The binder, a 92-residue minibinder, covers a surface of β-strands, their connecting loops and a neighbouring helix on a DUF3710 domain-containing protein from Glycomycetaceae. All structures and binding effects here are predicted rather than measured.

Target sequence: MFKRRRGSKKQRPAEGAVLDSLAESGETYEREATEGPYDAADAPEDGIRRIDLGAIRLPVPKGVGFQAQTDAKGNISQVLLTTGSSALQLLVRAAPRSEGIWPEIREELTTTVAGQGGQVEEVEGRWGTELIAKVATKKGANTVRFCGVDGPRWFVQATFQGQRALDEDAAPELDEALRDLVIDRGSIAMPVREPLPLKLPPKMAEEAAARIAQRKAEGGDGSRAIIAAGDTPRPQVRRKPSPRPKR

Starting binder: QISSEIQRKMERLLQRLPQLMQSKDSEDKREEFEEVQDEVEEVMAEIARERGGDDDDESVFVFFSNDDDDDNGGRAMYIYYILTYYLFFNVD

In silico complex, binder last:
């Protein structure tokens, strides 16, 4: 359930806002660290250029690509950083005031992976307790490494894939990006675990909107809208997808 | 909760991606990658529709780098890792 704003700074405490506030009395979890990800209140003046994505400010070191899944308004649903050998997926969520949630999330991820037939090993890595999850595929095993960082009222799940899932030293530029990440949780109450709002900067959002609009124009009505038939000028070749109902 | 038909589509797309993840670019591989990207974006739209969304919940993948000259290898890696996440870890 995703409640958008019960109120602004004038505060109309509702069950969602009250749940966030009333679960914790007076004490806020503080991340004990001299490195990031930083809470915005503690972010250093380090001169690092970061892309403003709303609730996070994301550094993109040299050699790192930034990718996002986004809608026409620039609302981001997936954030990934890549190198030639590795990937880092970032999920940023609201968290309780008084305690971290990574231990609970680790248990849930372990259960989910086991339910998919996979195996999970807890290890101590660069980001504290981490999970190495392996799921057998037809071509061997697929491995990911889940990392979690708790902060004041926020939580970052950092999921490594590729070489960095196997070798902690494989992609130092991804760890650099995570170390320099800034989280701007803001003051508005949110349900615990709700994804923080991420949004592309206006110029990047214009590119996403143009791509979606082009697909609607080529497809006509938006059915299977991602792949569109070409118009008289054909800037991109598309194939029709197969439709599928869901269980 | 992804339907079996969507899972099979994702598995077929995953089989096409490893060769696109190589660093060598060509016009043929660029065209094949764009086709794969379009099919993956359609699969993601099907997932969104099945989870109670309607056709207005369209999304696309966008790619940015510091150089803007990244090859299709890095973009194929993004698609591969997103599909792998949805297929094997089934987390919303």
């Amino acid at each position: 359930m995703f409640k958008r704003r019960r109120g602004s700074k004038k505060q109309r405490p509702a069950e969602g806002a009250v749940l966030d506030s009333l679960a914790e009395s007076g004490e806020t979890y503080e991340r004990e660290a001299t490195e990031g990800p930083y809470d915005a209140a503690d972010a250093p003046e380090d001169g690092i250029r970061r892309i403003d994505l709303g609730a996070i400010r994301l550094p993109v070191p040299k050699g790192v690509g930034f990718q996002a899944q986004t809608d026409a308004k620039g609302n981001i649903s997936q954030v990934l950083l890549t190198t030639g050998s590795s990937a880092l997926q970032l999920l940023v969520r609201a968290a309780p005031r008084s305690e971290g949630i990574w231990p609970e999330i680790r248990e849930e991820l372990t259960t989910t992976v086991a339910g998919q037939g996979g195996q999970v090993e807890e290890v101590e890595g660069r980001w504290g307790t981490e999970l190495i999850a392996k799921v057998a595929t037809k071509k061997g095993a697929n491995t990911v490494r889940f990392c979690g960082v708790d902060g004041p009222r926020w939580f970052v799940q950092a999921t490594f894939q590729g070489q960095r899932a196997l070798d902690e030293d494989a992609a130092p530029e991804l760890d650099e990006a995570l170390r320099d990440l800034v989280i701007d949780r803001g003051s508005i109450a949110m349900p615990v675990r709700e994804p923080l709002p991420l949004k592309l900067p206006p110029k990047m959002a214009e590119e996403a909107a143009a791509r979606i609009a082009q697909r609607k124009a080529e497809g006509g009505d938006g059915s299977r809208a991602i792949i569109a038939a070409g118009d008289t000028p054909r800037p991109q070749v598309r194939r029709k997808p197969s439709p599928r109902p869901k269980r | 909760q992804i339907s079996s038909e969507i899972q099979r589509k994702m598995e077929r797309l995953l089989q096409r991606l490893p060769q696109l993840m190589q660093s060598k670019d060509s016009e043929d591989k660029r065209e094949e990658f764009e086709e794969v990207q379009d099919e993956v974006e359609e699969v993601m739209a099907e997932i969104a529709r099945e989870r109670g969304g309607d056709d207005d919940d369209e999304s696309v993948f966008v790619f940015f780098s510091n150089d803007d000259d990244d090859d299709n290898g890095g973009r194929a890696m993004y698609i591969y890792y997103i599909l792998t996440y949805y297929l094997f870890f089934n987390v919303d």

The binder's strand pairs with target F66, A68 and T70. Its second helix faces target R211 and R215, and its third lies across the sheet. Each trial modifies the best design so far, called the template, which is initially the starting binder.

## Trial 1

The variant with E41->F, E58->M and V60->Y is thought to be far less able to bind the target. In the template, helix residue E41 forms salt bridges with target R211 and R215, loop residue E58 touches target I212, and strand residue V60 nestles against target A208, R211 and I212. The variant cannot be placed reliably, so lost charge and crowding are only possible explanations.

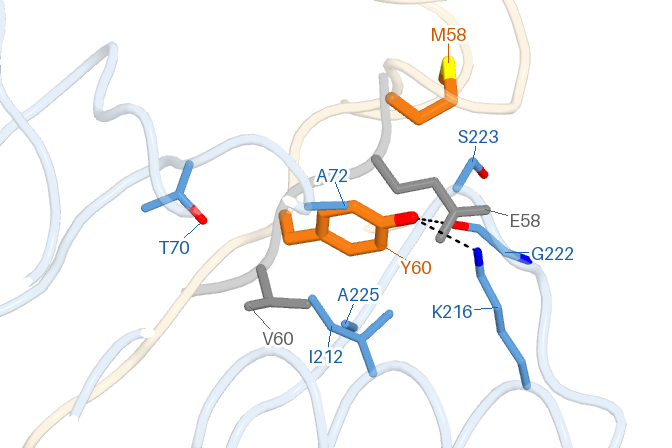
V60->Y and E58->M near target T70, I212 and K216, with old side chains gray, new ones orange and target residues blue. These views use one predicted model apiece and draw its polar contacts as dashes; the text follows the consensus of the predictions, so the two can differ.

## Trial 2

The binder bearing E41->R, E42->D and V91->I is predicted to underperform the template. Its position on the target is uncertain. Binder E42 and V91 have only marginal contacts to lose, whereas arginine at 41 puts positive charge where glutamate pairs with two target arginines, making repulsion plausible.

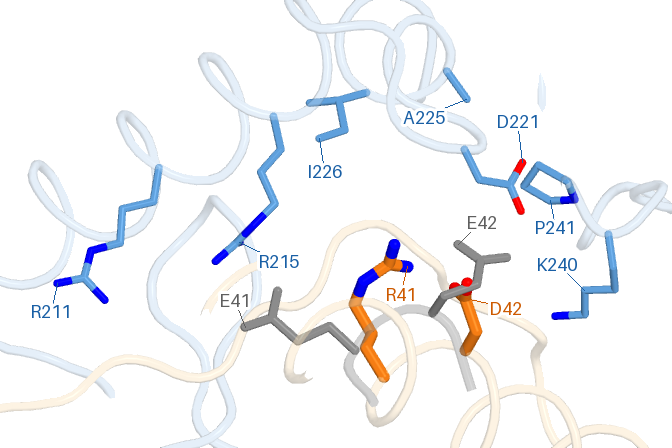
E41->R and E42->D with target R211, R215 and D221.

## Trial 3

With Q37->K, F64->A and I82->Q, predicted binding improves. In the third helix, Q82 hydrogen-bonds to target Q69, where isoleucine only grazed target Q78. Strand residue A64 keeps its backbone bond to target F66 but gives up phenylalanine's packing against target F66 and M204. K37 brings like charge near target R211.

The binder shifts, and its F61 gains a backbone hydrogen bond to target R211 while its V62 loses packing. The new polar bonds may outweigh the losses, though no replacement can be credited alone. All three enter the template.

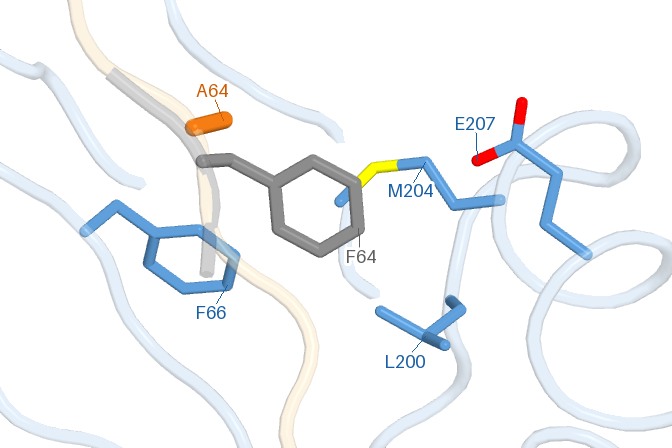
F64->A with target F66, L200 and M204.

## Trial 4

Predicted affinity after A64->V and F88->Y stands about level with the template's. Valine restores packing against target F66 and M204, while Y88 in the third helix keeps target V135 and T137 but loses N142. The effects may cancel, or both may be small. Neither replacement is kept.

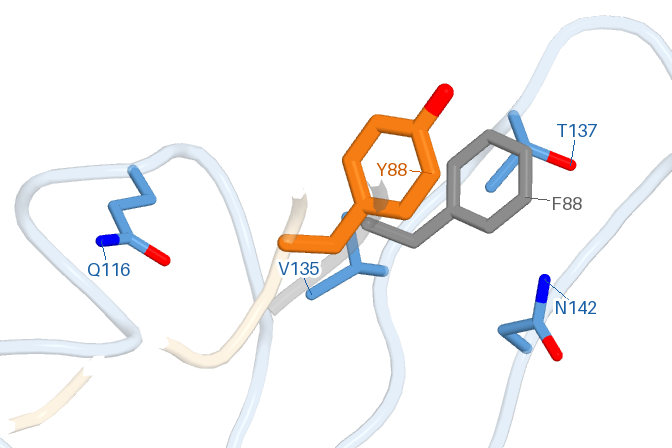
F88->Y with target V135, T137 and N142.

## Trial 5

Set against the template, the variant with D55->E, D57->R and S65->L is expected to bind more weakly. Loop residue D55 and strand residue S65 only brush the target, D57 has no lasting contact, and none of the new side chains finds a partner. The binder moves, and its V60 and F61 lose contacts with target R211, suggesting an indirect cost.

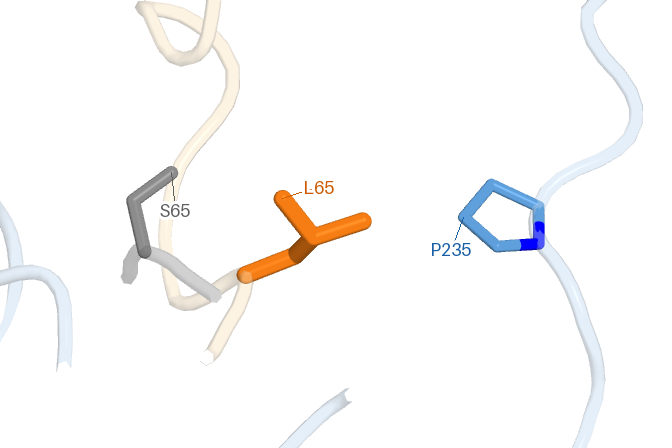
S65->L near target P235, with the old binder laid onto the new pose.

## Trial 6

For D55->Y with Y81->R, the prediction is greatly weakened binding. Binder D55 is peripheral, but Y81 in the third helix lies against target S86, A87, Q161 and G162 and hydrogen-bonds to the backbone of target S85. A flexible, charged arginine may fit this patch poorly, although no dependable arrangement emerges to show it.

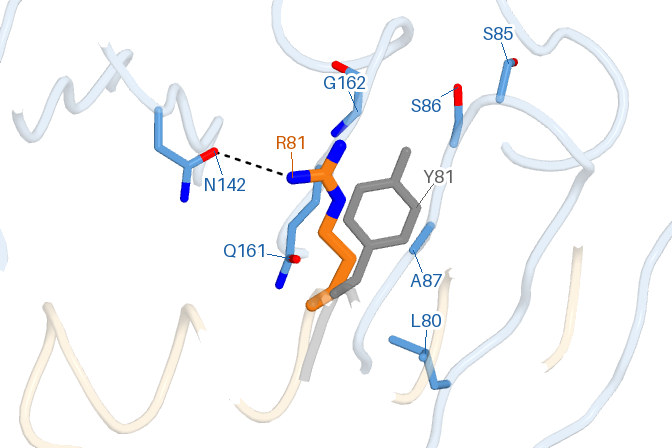
Y81->R with target S85, A87, Q161 and G162.

## Trial 7

The combination of G52->W, V60->W and Y81->S is thought to leave the binder much less able to bind. Binder G52 has no steady partner, and the variant's placement is unresolved. Tryptophan may be too large for valine's space against the target helix, and serine is probably too small to cover tyrosine's patch.

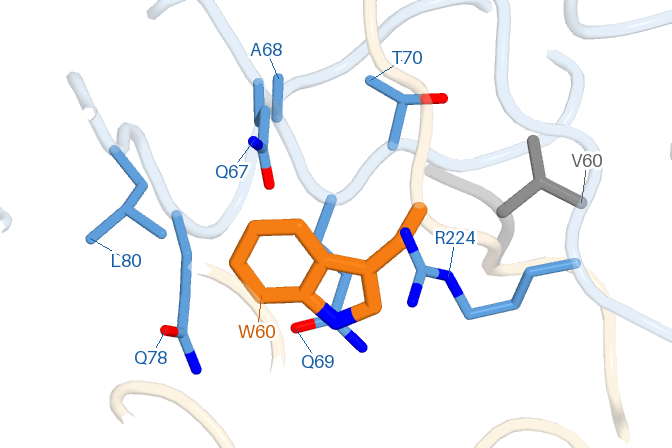
V60->W with target Q67, A68, Q69 and T70.

## Trial 8

The binder bearing K37->E, I79->V and N90->Q is expected to fall short of the template. E37 trades an unfavourable charge near target R211 for a salt bridge with target R224, and position 79 stays out of contact. However, loop position 90 loses its backbone bond to target Q116. As the binder shifts, its Q82 also parts from target Q69 and its Y85 from target F146. These losses may outweigh the new salt bridge.

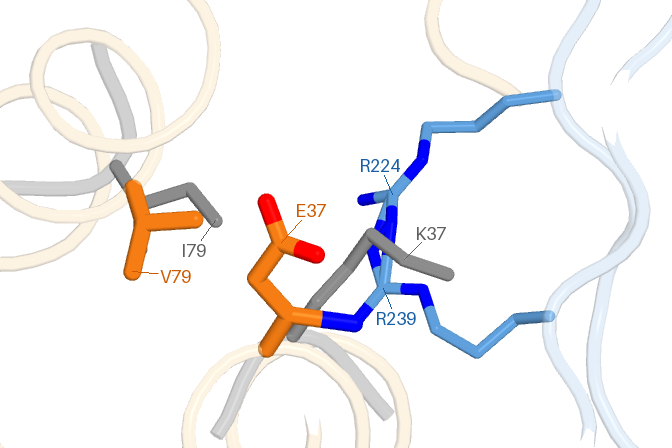
K37->E and I79->V with target R224 and R239, the old binder laid onto the new pose.

## Trial 9

With A45->K, E58->F and N66->D, binding probably deteriorates sharply. Binder A45 has no stable contact, but E58 now forms a salt bridge with target R215, which phenylalanine cannot do. Loop residue N66 hydrogen-bonds to the backbone of target V60, and aspartate lacks its amide donor. The modelled complex is too uncertain to separate these possibilities.

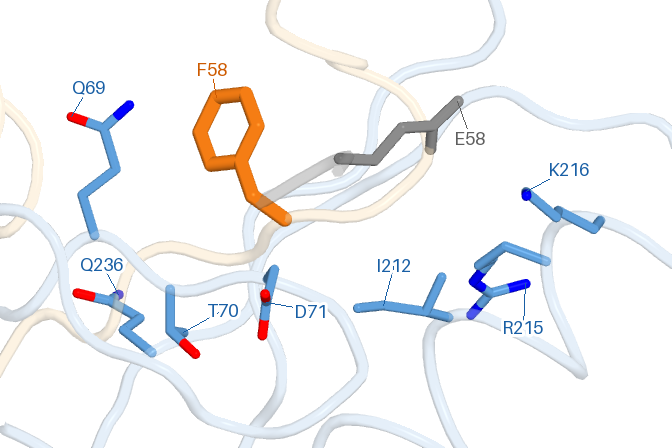
E58->F with target I212, R215 and K216.

## Trial 10

Computed affinity after E41->I, A64->Q and Y78->K stands far below the template's, with no trustworthy placement. Isoleucine cannot keep E41's salt bridges, and glutamine adds a polar group beside target F66. In the third helix, lysine puts a charge where tyrosine rests on target Q67 and L80. Any of these could contribute.

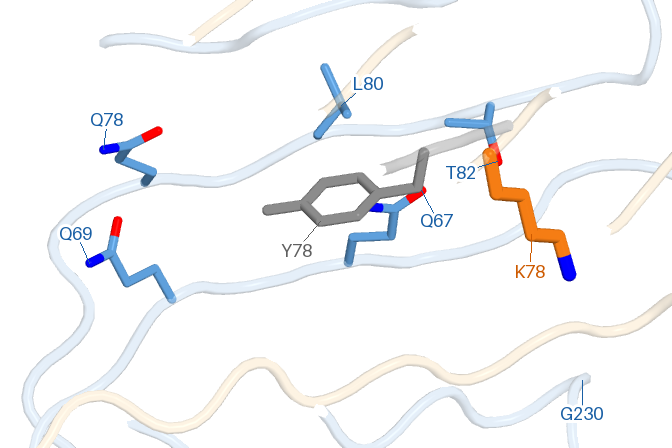
Y78->K with target Q67, L80 and T82.

## Trial 11

Compared with the template, the variant with I47->L and Y78->L is predicted to bind more tightly. L78 keeps tyrosine's contacts with target Q67 and L80 and adds target L81 and T82, while binder Q82 gains a hydrogen bond to target Q67. Compact leucine may settle more closely onto the sheet. Position 47 stays off the interface but could act through the binder's fold. Both replacements join the template.

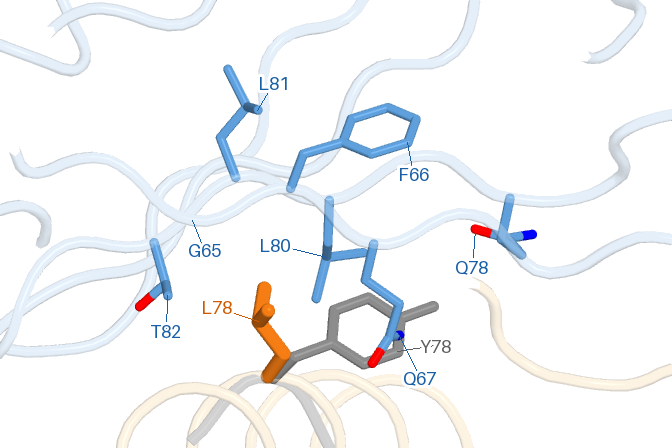
Y78->L with target Q67, L80, L81 and T82.

## Trial 12

For M44->V, the prediction is essentially unchanged binding. Either side chain at this second-helix position only skims target Q69. Binder Y86 gains a hydrogen bond to that glutamine, while binder T84 and Y85 lose some packing, perhaps an even exchange. The template keeps methionine.

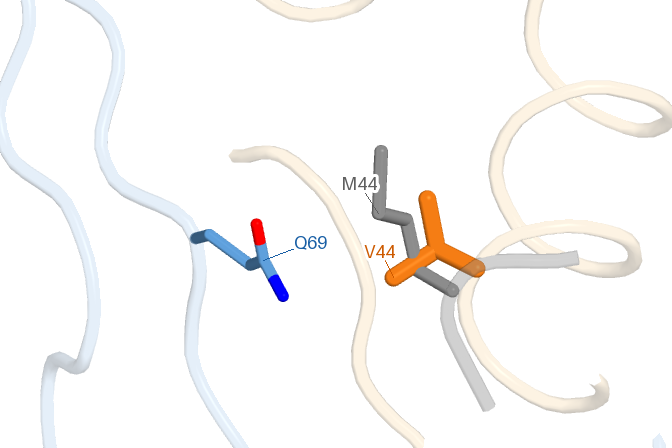
M44->V beside target Q69.

## Trial 13

The E41->H variant is thought to be far less able to bind. Histidine rests against target R215 but, being mostly neutral, replaces neither salt bridge. Binder D38 also loses its bridge to target R211, and binder S59 its backbone bond to target R215. This lone replacement isolates position 41 and suggests that its carboxylate organizes the contacts around both arginines.

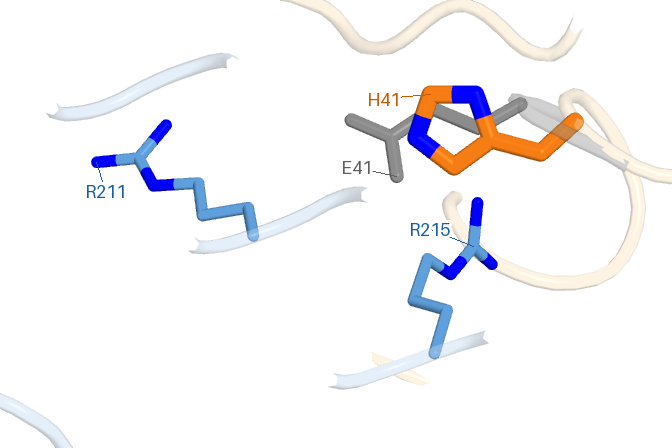
E41->H with target R211 and R215.

## Trial 14

The binder bearing F63->Q, Q82->M and V91->K is predicted to perform far worse than the template. Strand position 63 goes from packing against target Q67 to glancing contacts. Methionine cannot reproduce Q82's hydrogen bonds to target Q67 and Q69, and lysine abandons V91's contacts with target L109 and T112. The binder shifts, and new packing by its M77 apparently fails to compensate.

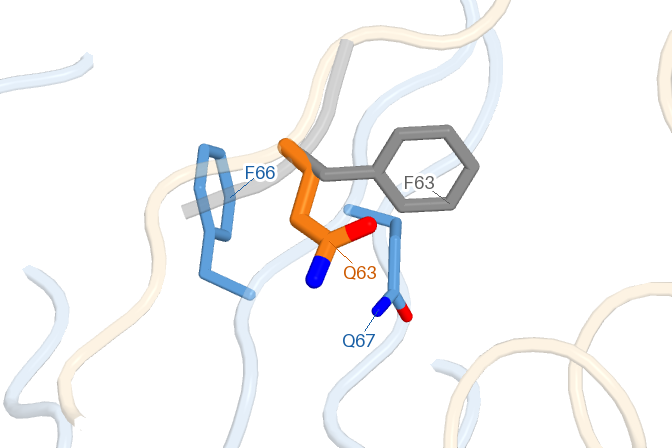
F63->Q with target F66 and Q67.

## Trial 15

With E41->D, N66->M and Y85->N, binding probably deteriorates greatly. Aspartate keeps the charge but scarcely reaches target R215, suggesting that length matters too. M66 loses the hydrogen bond to target V60. In the third helix, N85 hydrogen-bonds to target Q89 and Q161 but gives up tyrosine's packing against target Q89, F146 and T159.

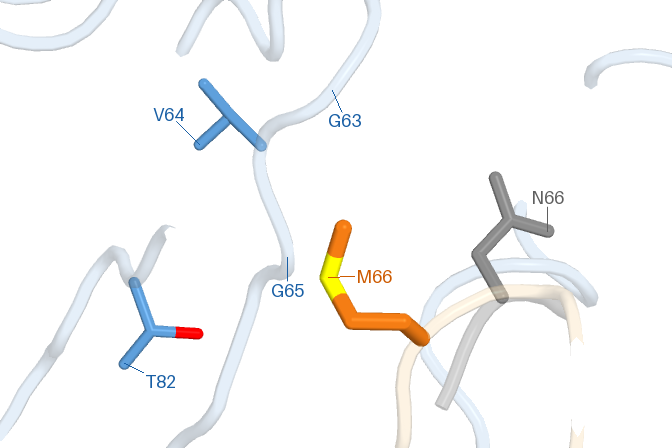
N66->M with target G63, V64 and G65, the old binder laid onto the new pose.

## Trial 16

Modelled affinity after K37->N, F63->M and F89->Y stands below the template's. N37 removes the like charge near target R211, and M63 still touches target Q67. In the third helix, Y89 exchanges packing against target A133 and T143 for V113 and F146, and hydrogen-bonds to target N142. These contacts do not clearly explain the decline, though binder D38 also loses its salt bridge and binder A64 its packing against target F66.

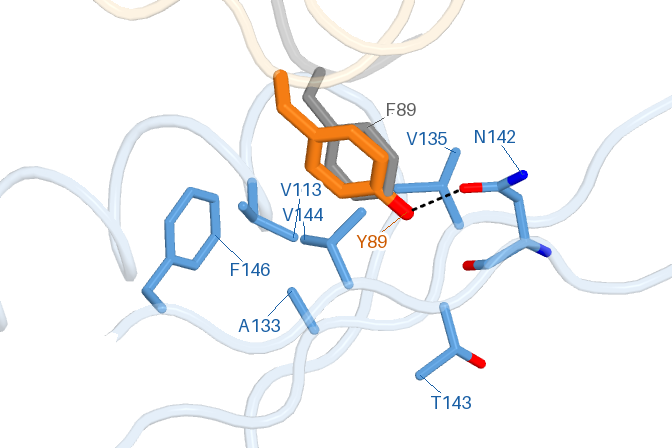
F89->Y with target V135, N142, V144 and F146.

## Trial 17

Against the template, the variant with E41->Q, N66->L and T84->W is expected to bind far more weakly. In the third helix, W84 spreads from threonine's partner, target N142, onto target V135, T137 and their neighbours. But Q41 offers only a hydrogen bond to target R215, L66 disengages, and the shifted binder loses the salt bridges of its D38 and E58. Extra packing seems not to repay these polar losses.

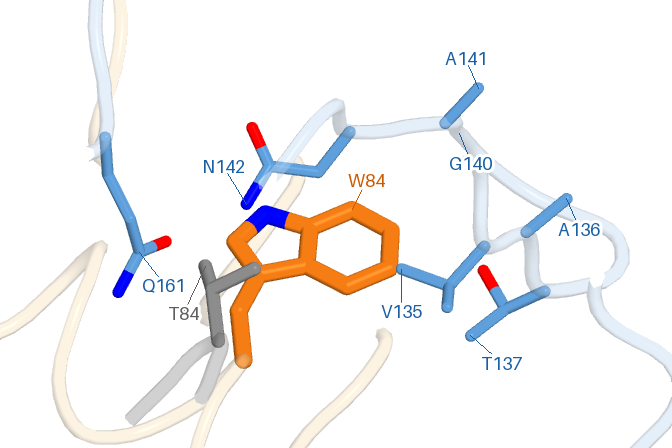
T84->W with target V135, T137 and N142.

## Trial 18

For F61->L, the prediction is improved binding. This strand position still packs against target Q67 and Q69, though its backbone bond to target R211 disappears. Binder E58 gains contact with target I212, binder L78 with target G65, and binder Q82 a hydrogen bond to target Q78, while binder S59 and T84 each lose a contact. The smaller side chain may let its neighbours settle better. The replacement is kept.

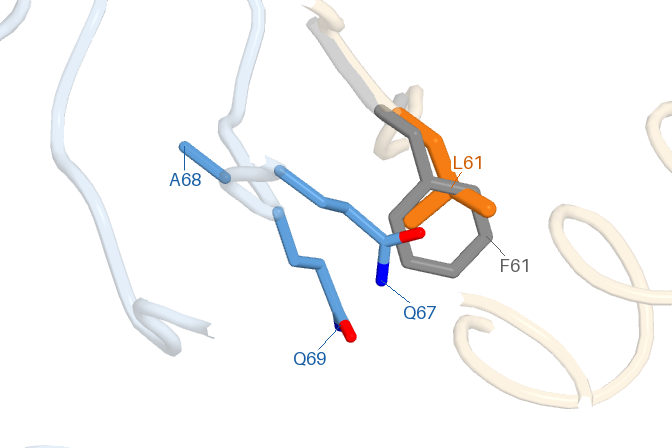
F61->L with target Q67, A68 and Q69.

## What the predictions favor

The best design carries Q37->K, I47->L, F61->L, F64->A, Y78->L and I82->Q. It has a confidently modelled interface and is predicted to bind far better than the starting binder.

Final binder: QISSEIQRKMERLLQRLPQLMQSKDSEDKREEFEEVKDEVEEVMAELARERGGDDDDESVLVFASNDDDDDNGGRAMLIYYQLTYYLFFNVD

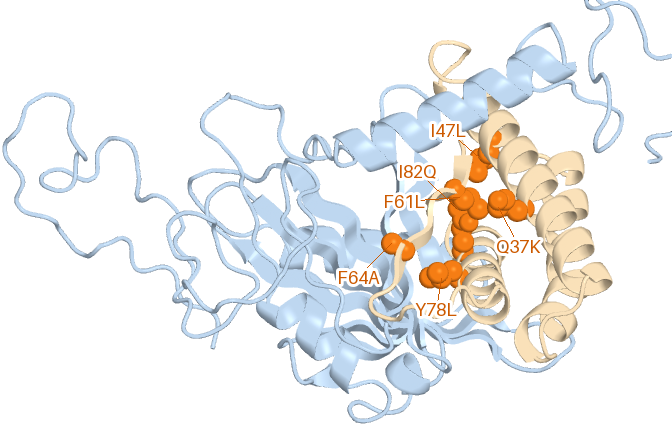
The final complex, with the target pale blue, the binder pale orange and side chains that differ from the start as orange spheres.

The predictions favor a binder strand whose positions 60, 62 and 64 pair with the backbone of target T70, A68 and F66. Valine suits 60, leucine beats phenylalanine at 61, and a small side chain suffices at 64. Binder E41 should meet target R211 and R215, supported by E58, with N66 bonding to the target backbone at the strand's far end. On the third helix, the favored set is leucine at 78, glutamine at 82 facing the target's glutamines, and aromatic rings at 81, 85, 88 and 89.

The clearest change to avoid is losing glutamate at 41. Large aromatics at binder position 60, removal of binder Y81 or N66, and lysine at 78 also look unfavourable, though these appear only alongside other replacements.